A helical minibinder against a pyruvate/ketoisovalerate oxidoreductase domain

A phenylalanine lies on a strand at the surface of the target, flanked by a methionine and a leucine, with a helix running alongside. This nonpolar patch belongs to a Bacillota protein containing a pyruvate/ketoisovalerate oxidoreductase catalytic domain, and it formed the site for a 69-residue minibinder. All structures and binding outcomes described here were computed, and none was measured.

Target sequence: MKKMELKMIIAGFGGQGVMVTGKLLGYTACANHKQAMFLPQYGPEQRGGTASCTVILSEEEVGSPIVGKADVLMVFNQPSLEKFLPRLKEGGLLFANGSLCDTSDLTEQFEVVSIPIDEMAKEMGARQVANIIMAGAFTAKTGIFTQEELSKSVKHMLGKKPEFIELNEAAVQKGISLVQNTSV

Starting binder: GKTAEEILKEIKKLQKEILEKMKKKGDKKRAELKKEQFDYLLEKMEKLGYSAEDAEIIFEFVEAKLENV

This is the structural model for those sequences.
Amino acid sequence: MKKMELKMIIAGFGGQGVMVTGKLLGYTACANHKQAMFLPQYGPEQRGGTASCTVILSEEEVGSPIVGKADVLMVFNQPSLEKFLPRLKEGGLLFANGSLCDTSDLTEQFEVVSIPIDEMAKEMGARQVANIIMAGAFTAKTGIFTQEELSKSVKHMLGKKPEFIELNEAAVQKGISLVQNTSV
Amino acid sequence: GKTAEEILKEIKKLQKEILEKMKKKGDKKRAELKKEQFDYLLEKMEKLGYSAEDAEIIFEFVEAKLENV
Repeated sequence: MKKMELKMIIAGFGGQGVMVTGKLLGYTACANHKQAMFLPQYGPEQRGGTASCTVILSEEEVGSPIVGKADVLMVFNQPSLEKFLPRLKEGGLLFANGSLCDTSDLTEQFEVVSIPIDEMAKEMGARQVANIIMAGAFTAKTGIFTQEELSKSVKHMLGKKPEFIELNEAAVQKGISLVQNTSV
Repeated sequence: GKTAEEILKEIKKLQKEILEKMKKKGDKKRAELKKEQFDYLLEKMEKLGYSAEDAEIIFEFVEAKLENV
């Protein structure tokens, strides 16, 4: 009997924290008695100016799953949304940077979490926390980690200077609260 | 070339192998093995078509698991 296993694609432009986000989520799984796999070239989609990674997160040992569509797509811009949307399973989970993505036509087909993370990061005083806000939303929506598990990983891997530690924690809490406050 | 399933199986095998070699070692011995085991992982992953950045990510996952054992 399998517990939760999530095959996810994270995509955006270089510099938007695609690899950092994938690394953070995979690390968090591995640090908390779960499993993560990383597939940096999943399929033929490595052309063009987008950066992407595929991360498999599992509460138990990752099996030998038949390669199929992703359970989760996390995108930071419109070109990445358009390029990778065909890889998301029907009814799958779509996390989108609402600052740069239009998902208004997608809510009937997918479970959409659209968050204007660039505006929110700017309001918090640092654009670099945008991907941390998204990781918080992912964590709250999927339930694969607790807030405490994600916060510990963020502190370990990111922003070790004192001024960044508090800011990064606020970004985790912000992402989580946005999902919890929109219950169901 | 190899399928995504075959690649996943290979990466899973590499992670397990490295974890087994490094678990049950003290911090000093793990630090001594780190370079050797990363270089081994990198060599294997490059043959699968991955970059050093990709190998660093996979190795950090192994290191995270080592903190649990």

The starting binder engaged the site mainly through its first and third helices. From helix 1, I7, L8, I11 and K12 covered the target's M37 and L39. From helix 3, I57, I58 and F61 gathered around the target's phenylalanine, F38, while E60, A64 and N68 followed the adjacent target helix. Each mutant was made from the running best, initially this design, and compared with it.

The first mutant combined K12Q, I57R and F61I, and its predicted affinity was far lower. Binder K12 had hydrogen-bonded to the backbone of target V62, while I57 and F61 had both rested on target K23 and F38. The mutant could not be placed reliably. An arginine beside the positive K23 may have been unfavorable, but its effect could not be separated from the others.

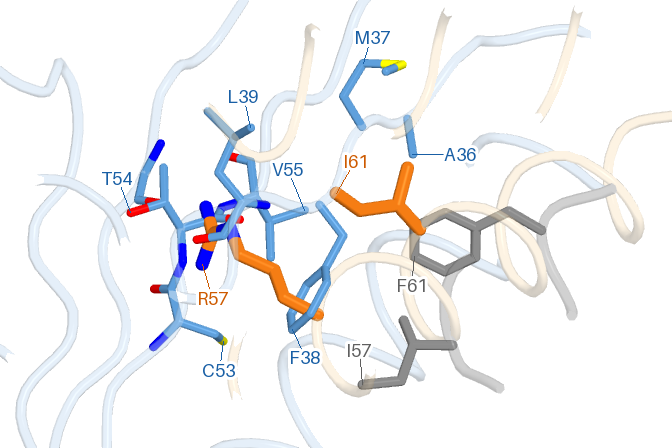
F61I and I57R overlaid on the earlier pose near target M37, F38 and L39, with old side chains in gray, new ones in orange and target residues in blue. The close-ups each come from a single predicted structure, whose polar contacts are dashed; the discussion ignores those that don't recur across predictions.

E5D left predicted affinity about the same. The binder's glutamate had only grazed target S64 through V67, whereas the shorter aspartate lay against I66 and V67 and hydrogen-bonded to the V67 backbone. These added contacts brought no evident benefit, and the substitution was not kept.

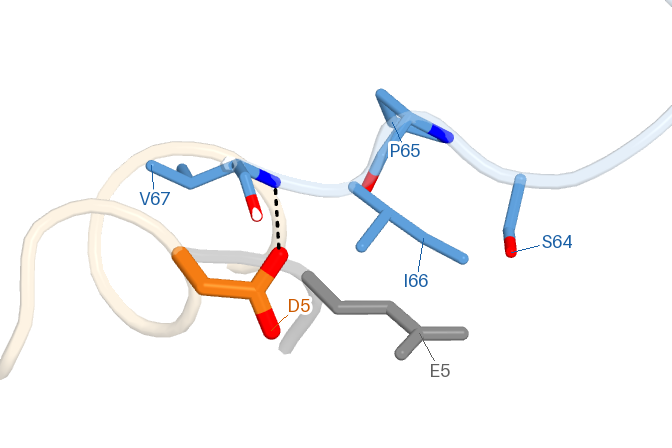
E5D beside target S64, P65, I66 and V67.

Together, L8Y, F61I and N68K were predicted to weaken binding greatly. Binder L8 had sat among target M37, L39 and P65, F61 had spanned the target's helix and strand, and N68 had hydrogen-bonded to the backbone of target C30 and A31. With all three altered, no dependable pose emerged, and no single cause could be assigned.

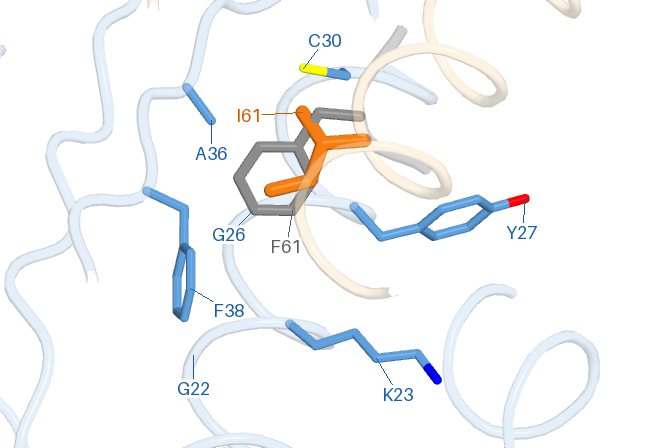
F61I among target K23, G26, Y27, C30, A36 and F38.

With K65M alone, predicted affinity fell sharply. The binder's lysine had touched target C30 and donated a hydrogen bond to Q35. Methionine has similar reach but no side-chain donor, which suggests that the polar tip mattered, although the mutant's own contacts were uncertain.

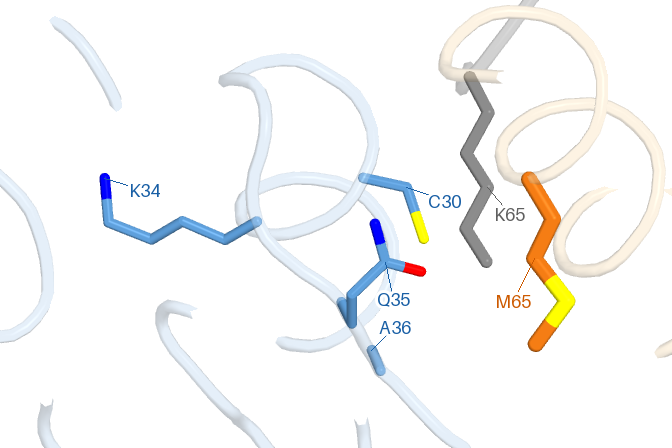
K65M near target C30, K34, Q35 and A36.

G49Q also gave a far lower predicted affinity. Binder G49 lay in the loop before helix 3 without lasting target contact, and the mutant had no reliable pose, so contacts do not explain the result. Glycine can adopt backbone angles that strain most other residues, and the loop may have needed that freedom.

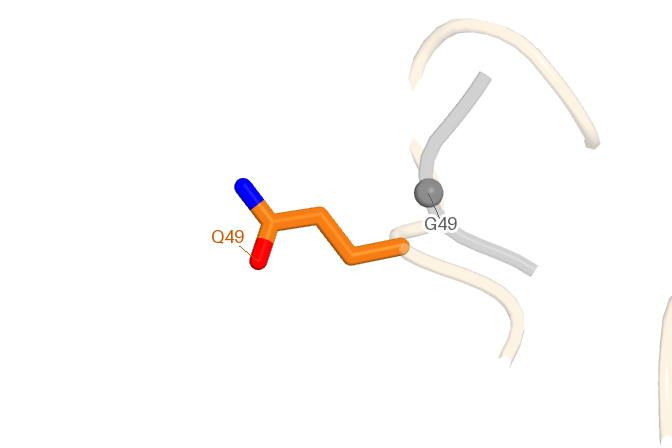
G49Q overlaid on the earlier pose, with no target residue close enough to be drawn.

The pair Y50L and D54M was predicted to weaken binding severely. Both original binder residues had leaned on target P40, and the mutant's placement was unresolved. Aromatic rings stack well against proline, so losing the tyrosine is one plausible cause, though replacing the aspartate may have mattered as much.

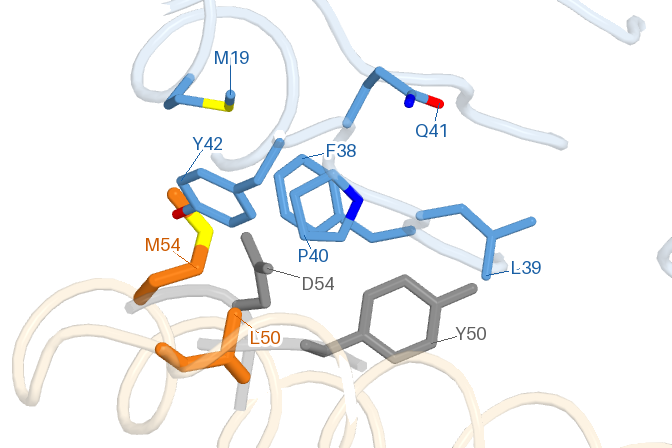
Y50L and D54M near target F38, L39, P40 and Y42.

For L8F, predicted affinity was far lower. The binder's leucine had fitted against target M37, L39 and P65, but with phenylalanine no trustworthy complex was obtained. Both side chains are hydrophobic, so the likely difficulty was shape: a broad, rigid ring may not fit where a smaller, branched side chain does.

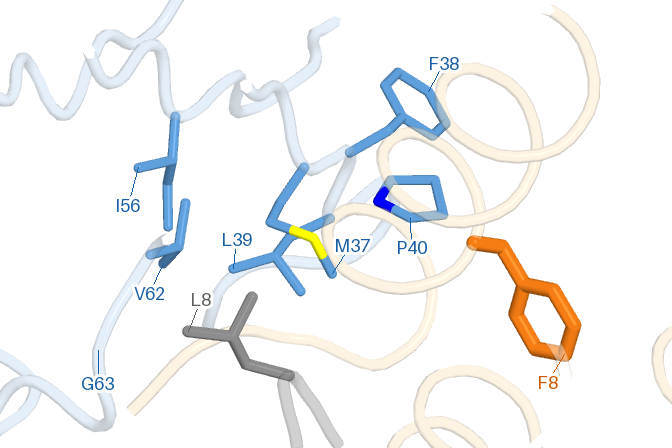
L8F overlaid on the earlier pose near target M37, F38, L39 and V62.

E60Y was predicted to weaken binding by a wide margin. It removed the binder carboxylate that had formed a salt bridge with target K23, and where the tyrosine would sit remained unclear. The result suggests that this lysine is best met by an opposite charge.

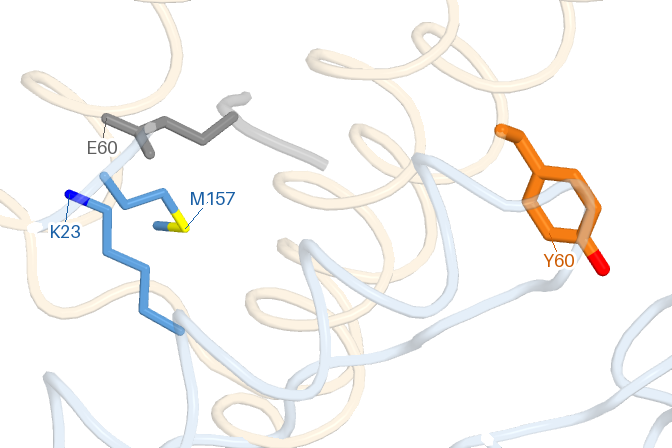
E60Y overlaid on the earlier pose beside target K23 and M157.

G49N lowered predicted affinity greatly. There was no persistent target contact to lose at this binder position, and the mutant's pose was uncertain. Asparagine often substitutes for glycine in turns, so its failure alongside glutamine hints that this loop tolerated side chains poorly.

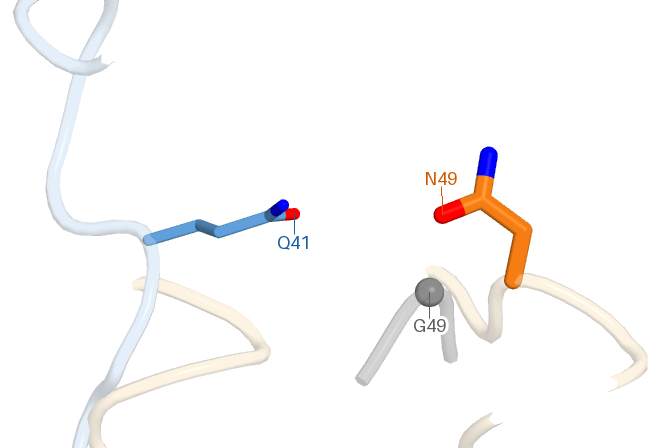
G49N overlaid on the earlier pose near target Q41.

Predicted affinity was much lower with A64W. The binder's alanine had tucked its methyl group against target Y27, C30 and A31. Closely packed helices leave little room, and an indole ring probably could not be accommodated, though no reliable structure was available to show a clash.

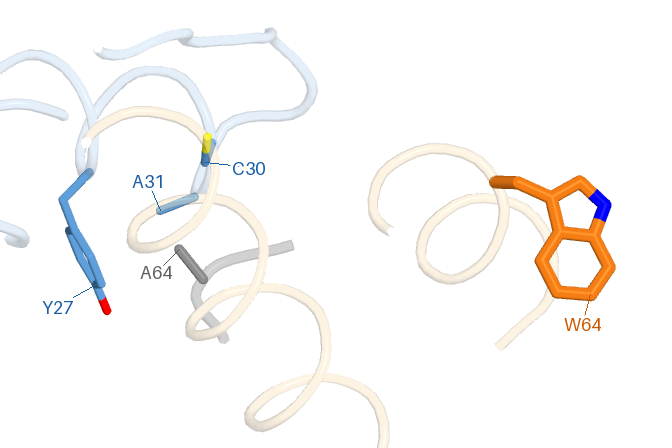
A64W overlaid on the earlier pose against target Y27, C30 and A31.

The mutant carrying L8K, K12E and F61L was predicted to bind far more weakly. It put a charge where the binder had covered target M37 and L39, reversed another near the backbone of target V62, and shrank the side chain facing target F38. No pose was secure enough to distinguish these effects, and the starting design remained the running best.

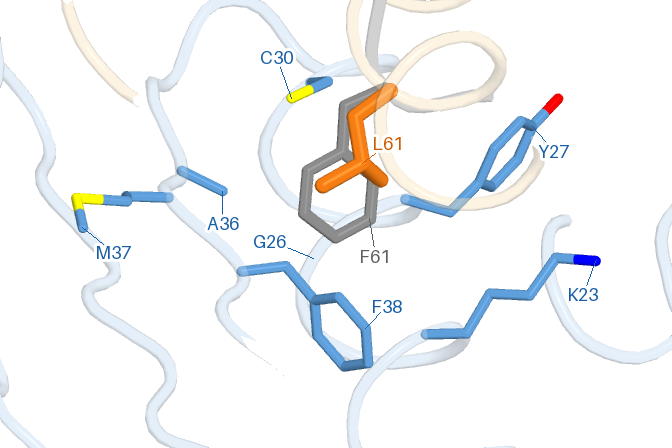
F61L among target K23, G26, Y27, C30 and F38.

A4E with F61L was predicted to strengthen binding, and this mutant became the running best. Binder A4 had simply rested on target Y42. The glutamate formed salt bridges with target K7 and R87, lay against L39 and made a backbone hydrogen bond to Y42. Binder L61 retained contact with target G26, Y27 and C30 but gave up K23, A36 and F38, while binder K9 newly met target P65.

The new charge pairing is an attractive explanation, although neither substitution was tested alone. F61L had now appeared in both a losing and a winning mutant, which shows how little a combined result says about any one member.

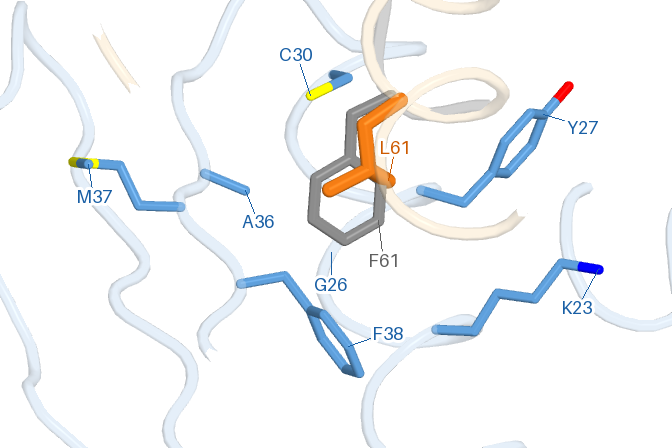
F61L beside target G26, Y27, C30, A36 and F38.

On this new background, E5T, I11R and I57M made predicted affinity far lower. Binder E5 had touched target V67, I11 had brushed F38 and L39, and I57 had lain on K23 and F38. The mutant could not be positioned with confidence. A charge near the nonpolar strand, or the loss of isoleucine's branched shape at position 57, could have been responsible.

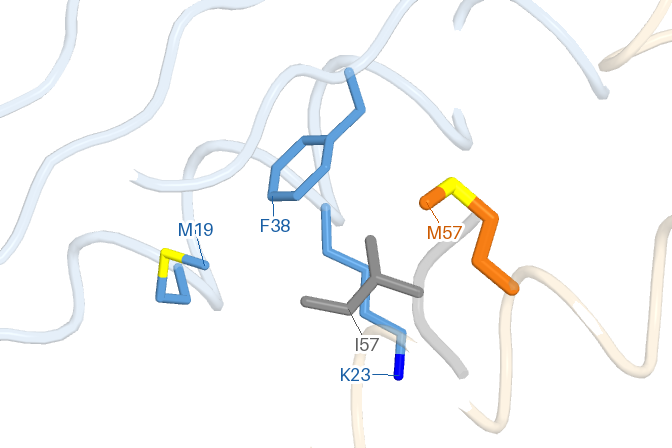
I57M overlaid on the earlier pose near target M19, K23 and F38.

E5Y, K9Y and N68S together left predicted affinity essentially unchanged. Both binder tyrosines rested on target P65, and the serine kept a hydrogen bond to the backbone of target C30. Elsewhere, gains included binder I11 against target M37 and a hydrogen bond from binder Q15 to the target A36 backbone. However, binder E4 lost target K7, and binder K65 lost target C30 and Q35. Gains and losses may have cancelled, and the mutant was not carried forward.

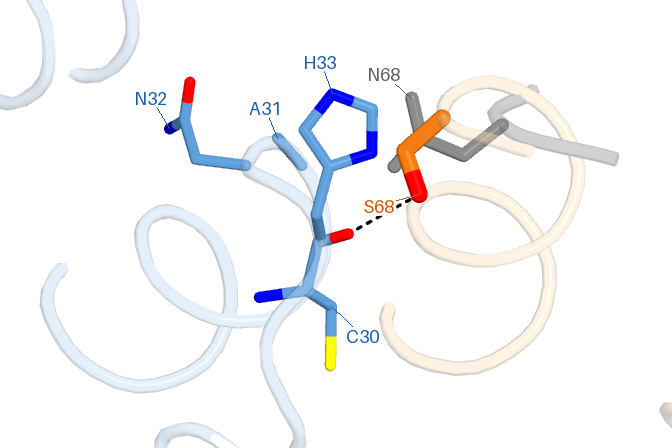
N68S beside target C30, A31, N32 and H33.

A large drop in predicted affinity followed E5D, D54L and E60N. Binder D54 had contacted target P40 and E60 had paired with target K23, while the new contacts could not be established. Since E5D had been neutral on the starting design, the removal of the two negative charges from helix 3 is the likelier cause, consistent with E60Y.

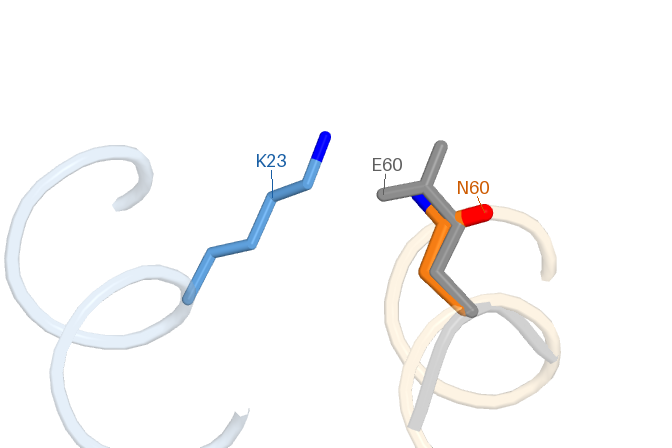
E60N overlaid on the earlier pose beside target K23.

The combination of E43K, N68Q and V69L had higher predicted affinity and became the running best. Binder N68 had hydrogen-bonded to the backbone of target C30 and A31. The longer glutamine kept the A31 bond, packed against that residue and added a hydrogen bond to target H33. Binder I11 also gained target M37 and D54 gained target Y42, whereas E4 lost its bridge to target K7 and E5 left target V67. Positions 43 and 69 made no lasting target contact before or after, but indirect contributions from them could not be excluded.

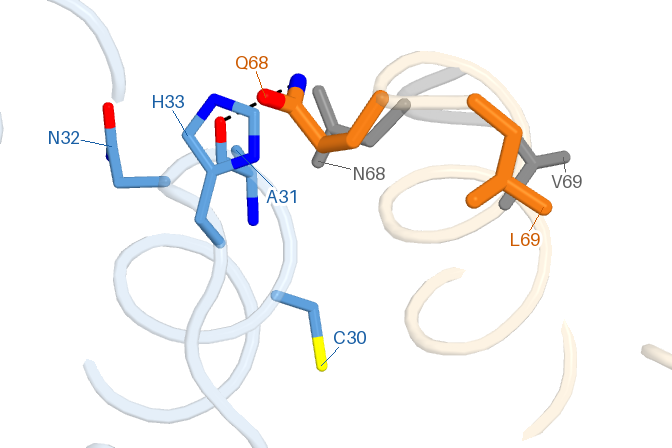
N68Q and V69L near target C30, A31, N32 and H33.

K65Q was predicted to strengthen binding further and was retained. The binder's lysine had touched target C30 and Q35 and hydrogen-bonded to the latter, whereas the glutamine only packed against Q35. That hydrogen bond was therefore dispensable here, and the earlier result with methionine may reflect a broader preference for a polar residue, or the different background. Binder I7, K12 and L61 gained contacts with target Y42, V62 and A36, respectively, as binder D54 lost Y42. The local contacts do not explain the improvement, which may have come from a resettling of the wider interface.

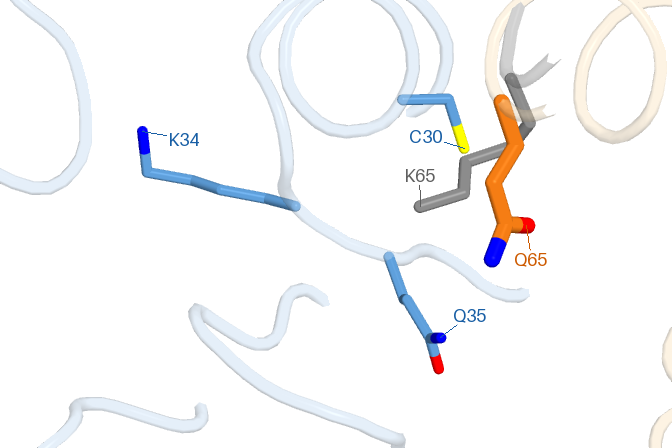
K65Q beside target C30, K34 and Q35.

L8K with Q68K gave a far lower predicted affinity. Binder K8 still touched target L39 and P65 and reached T54, but it left M37 and brought a positive charge close to target R87. Binder E4 meanwhile lost its salt bridge with R87 and its hydrogen bond to T54. At the other end, binder K68 gave up the bond to the target A31 backbone and approached target K152. Repulsion between like charges plausibly acted at both sites, though their shares are unknown.

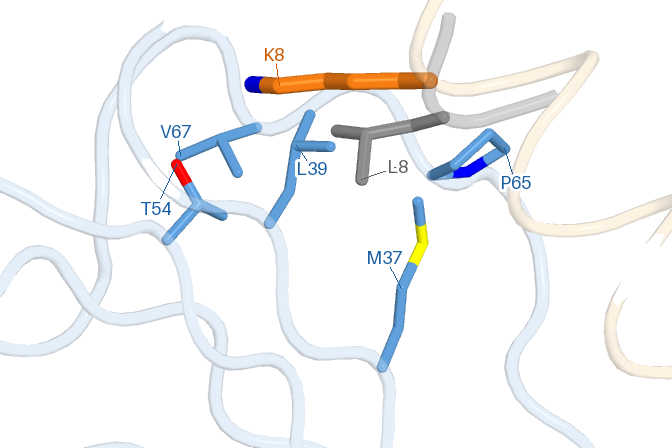
L8K among target M37, L39, T54, P65 and V67.

The best design overall was the one obtained with K65Q. It carried A4E, E43K, F61L, K65Q, N68Q and V69L, its interface was modelled with confidence, and its predicted affinity was far higher than that of the starting binder.

Final binder: GKTEEEILKEIKKLQKEILEKMKKKGDKKRAELKKEQFDYLLKKMEKLGYSAEDAEIIFELVEAQLEQL

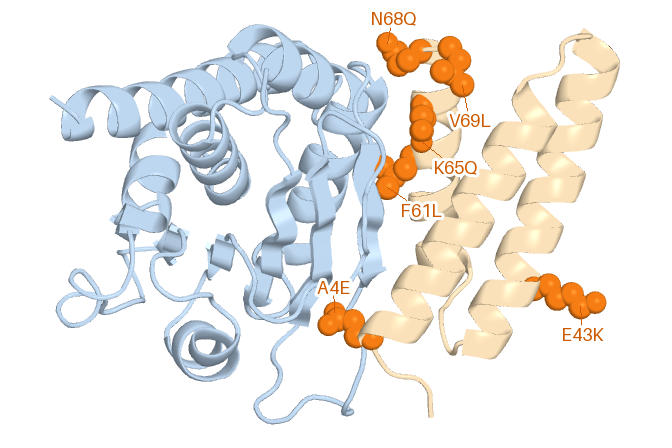
The final complex, with the target in pale blue, the binder in pale orange and the side chains that differ from the start as orange spheres.

For this target, the predictions favor a core of modestly sized nonpolar side chains. Binder I7, L8 and I11 cover target M37 and L39, I57 meets target F38, and L61 and a small A64 fit against the target helix at Y27 and C30. Around that core they favor acids at binder positions 4 and 60, facing target R87 and K23, and neutral amides at 65 and 68, facing target Q35 and H33. They also favor keeping binder G49 in the loop, Y50 and D54 against target P40, and K12 at the backbone of target V62, although the evidence for positions 4, 11, 12, 50, 54, 57, 61 and 68 comes only from combined substitutions, and position 7 was never varied. The predictions disfavor aromatic bulk at binder positions 8 and 64, methionine at 65, loss of the acid at 60, and new positive charges beside the target's own lysines and arginine.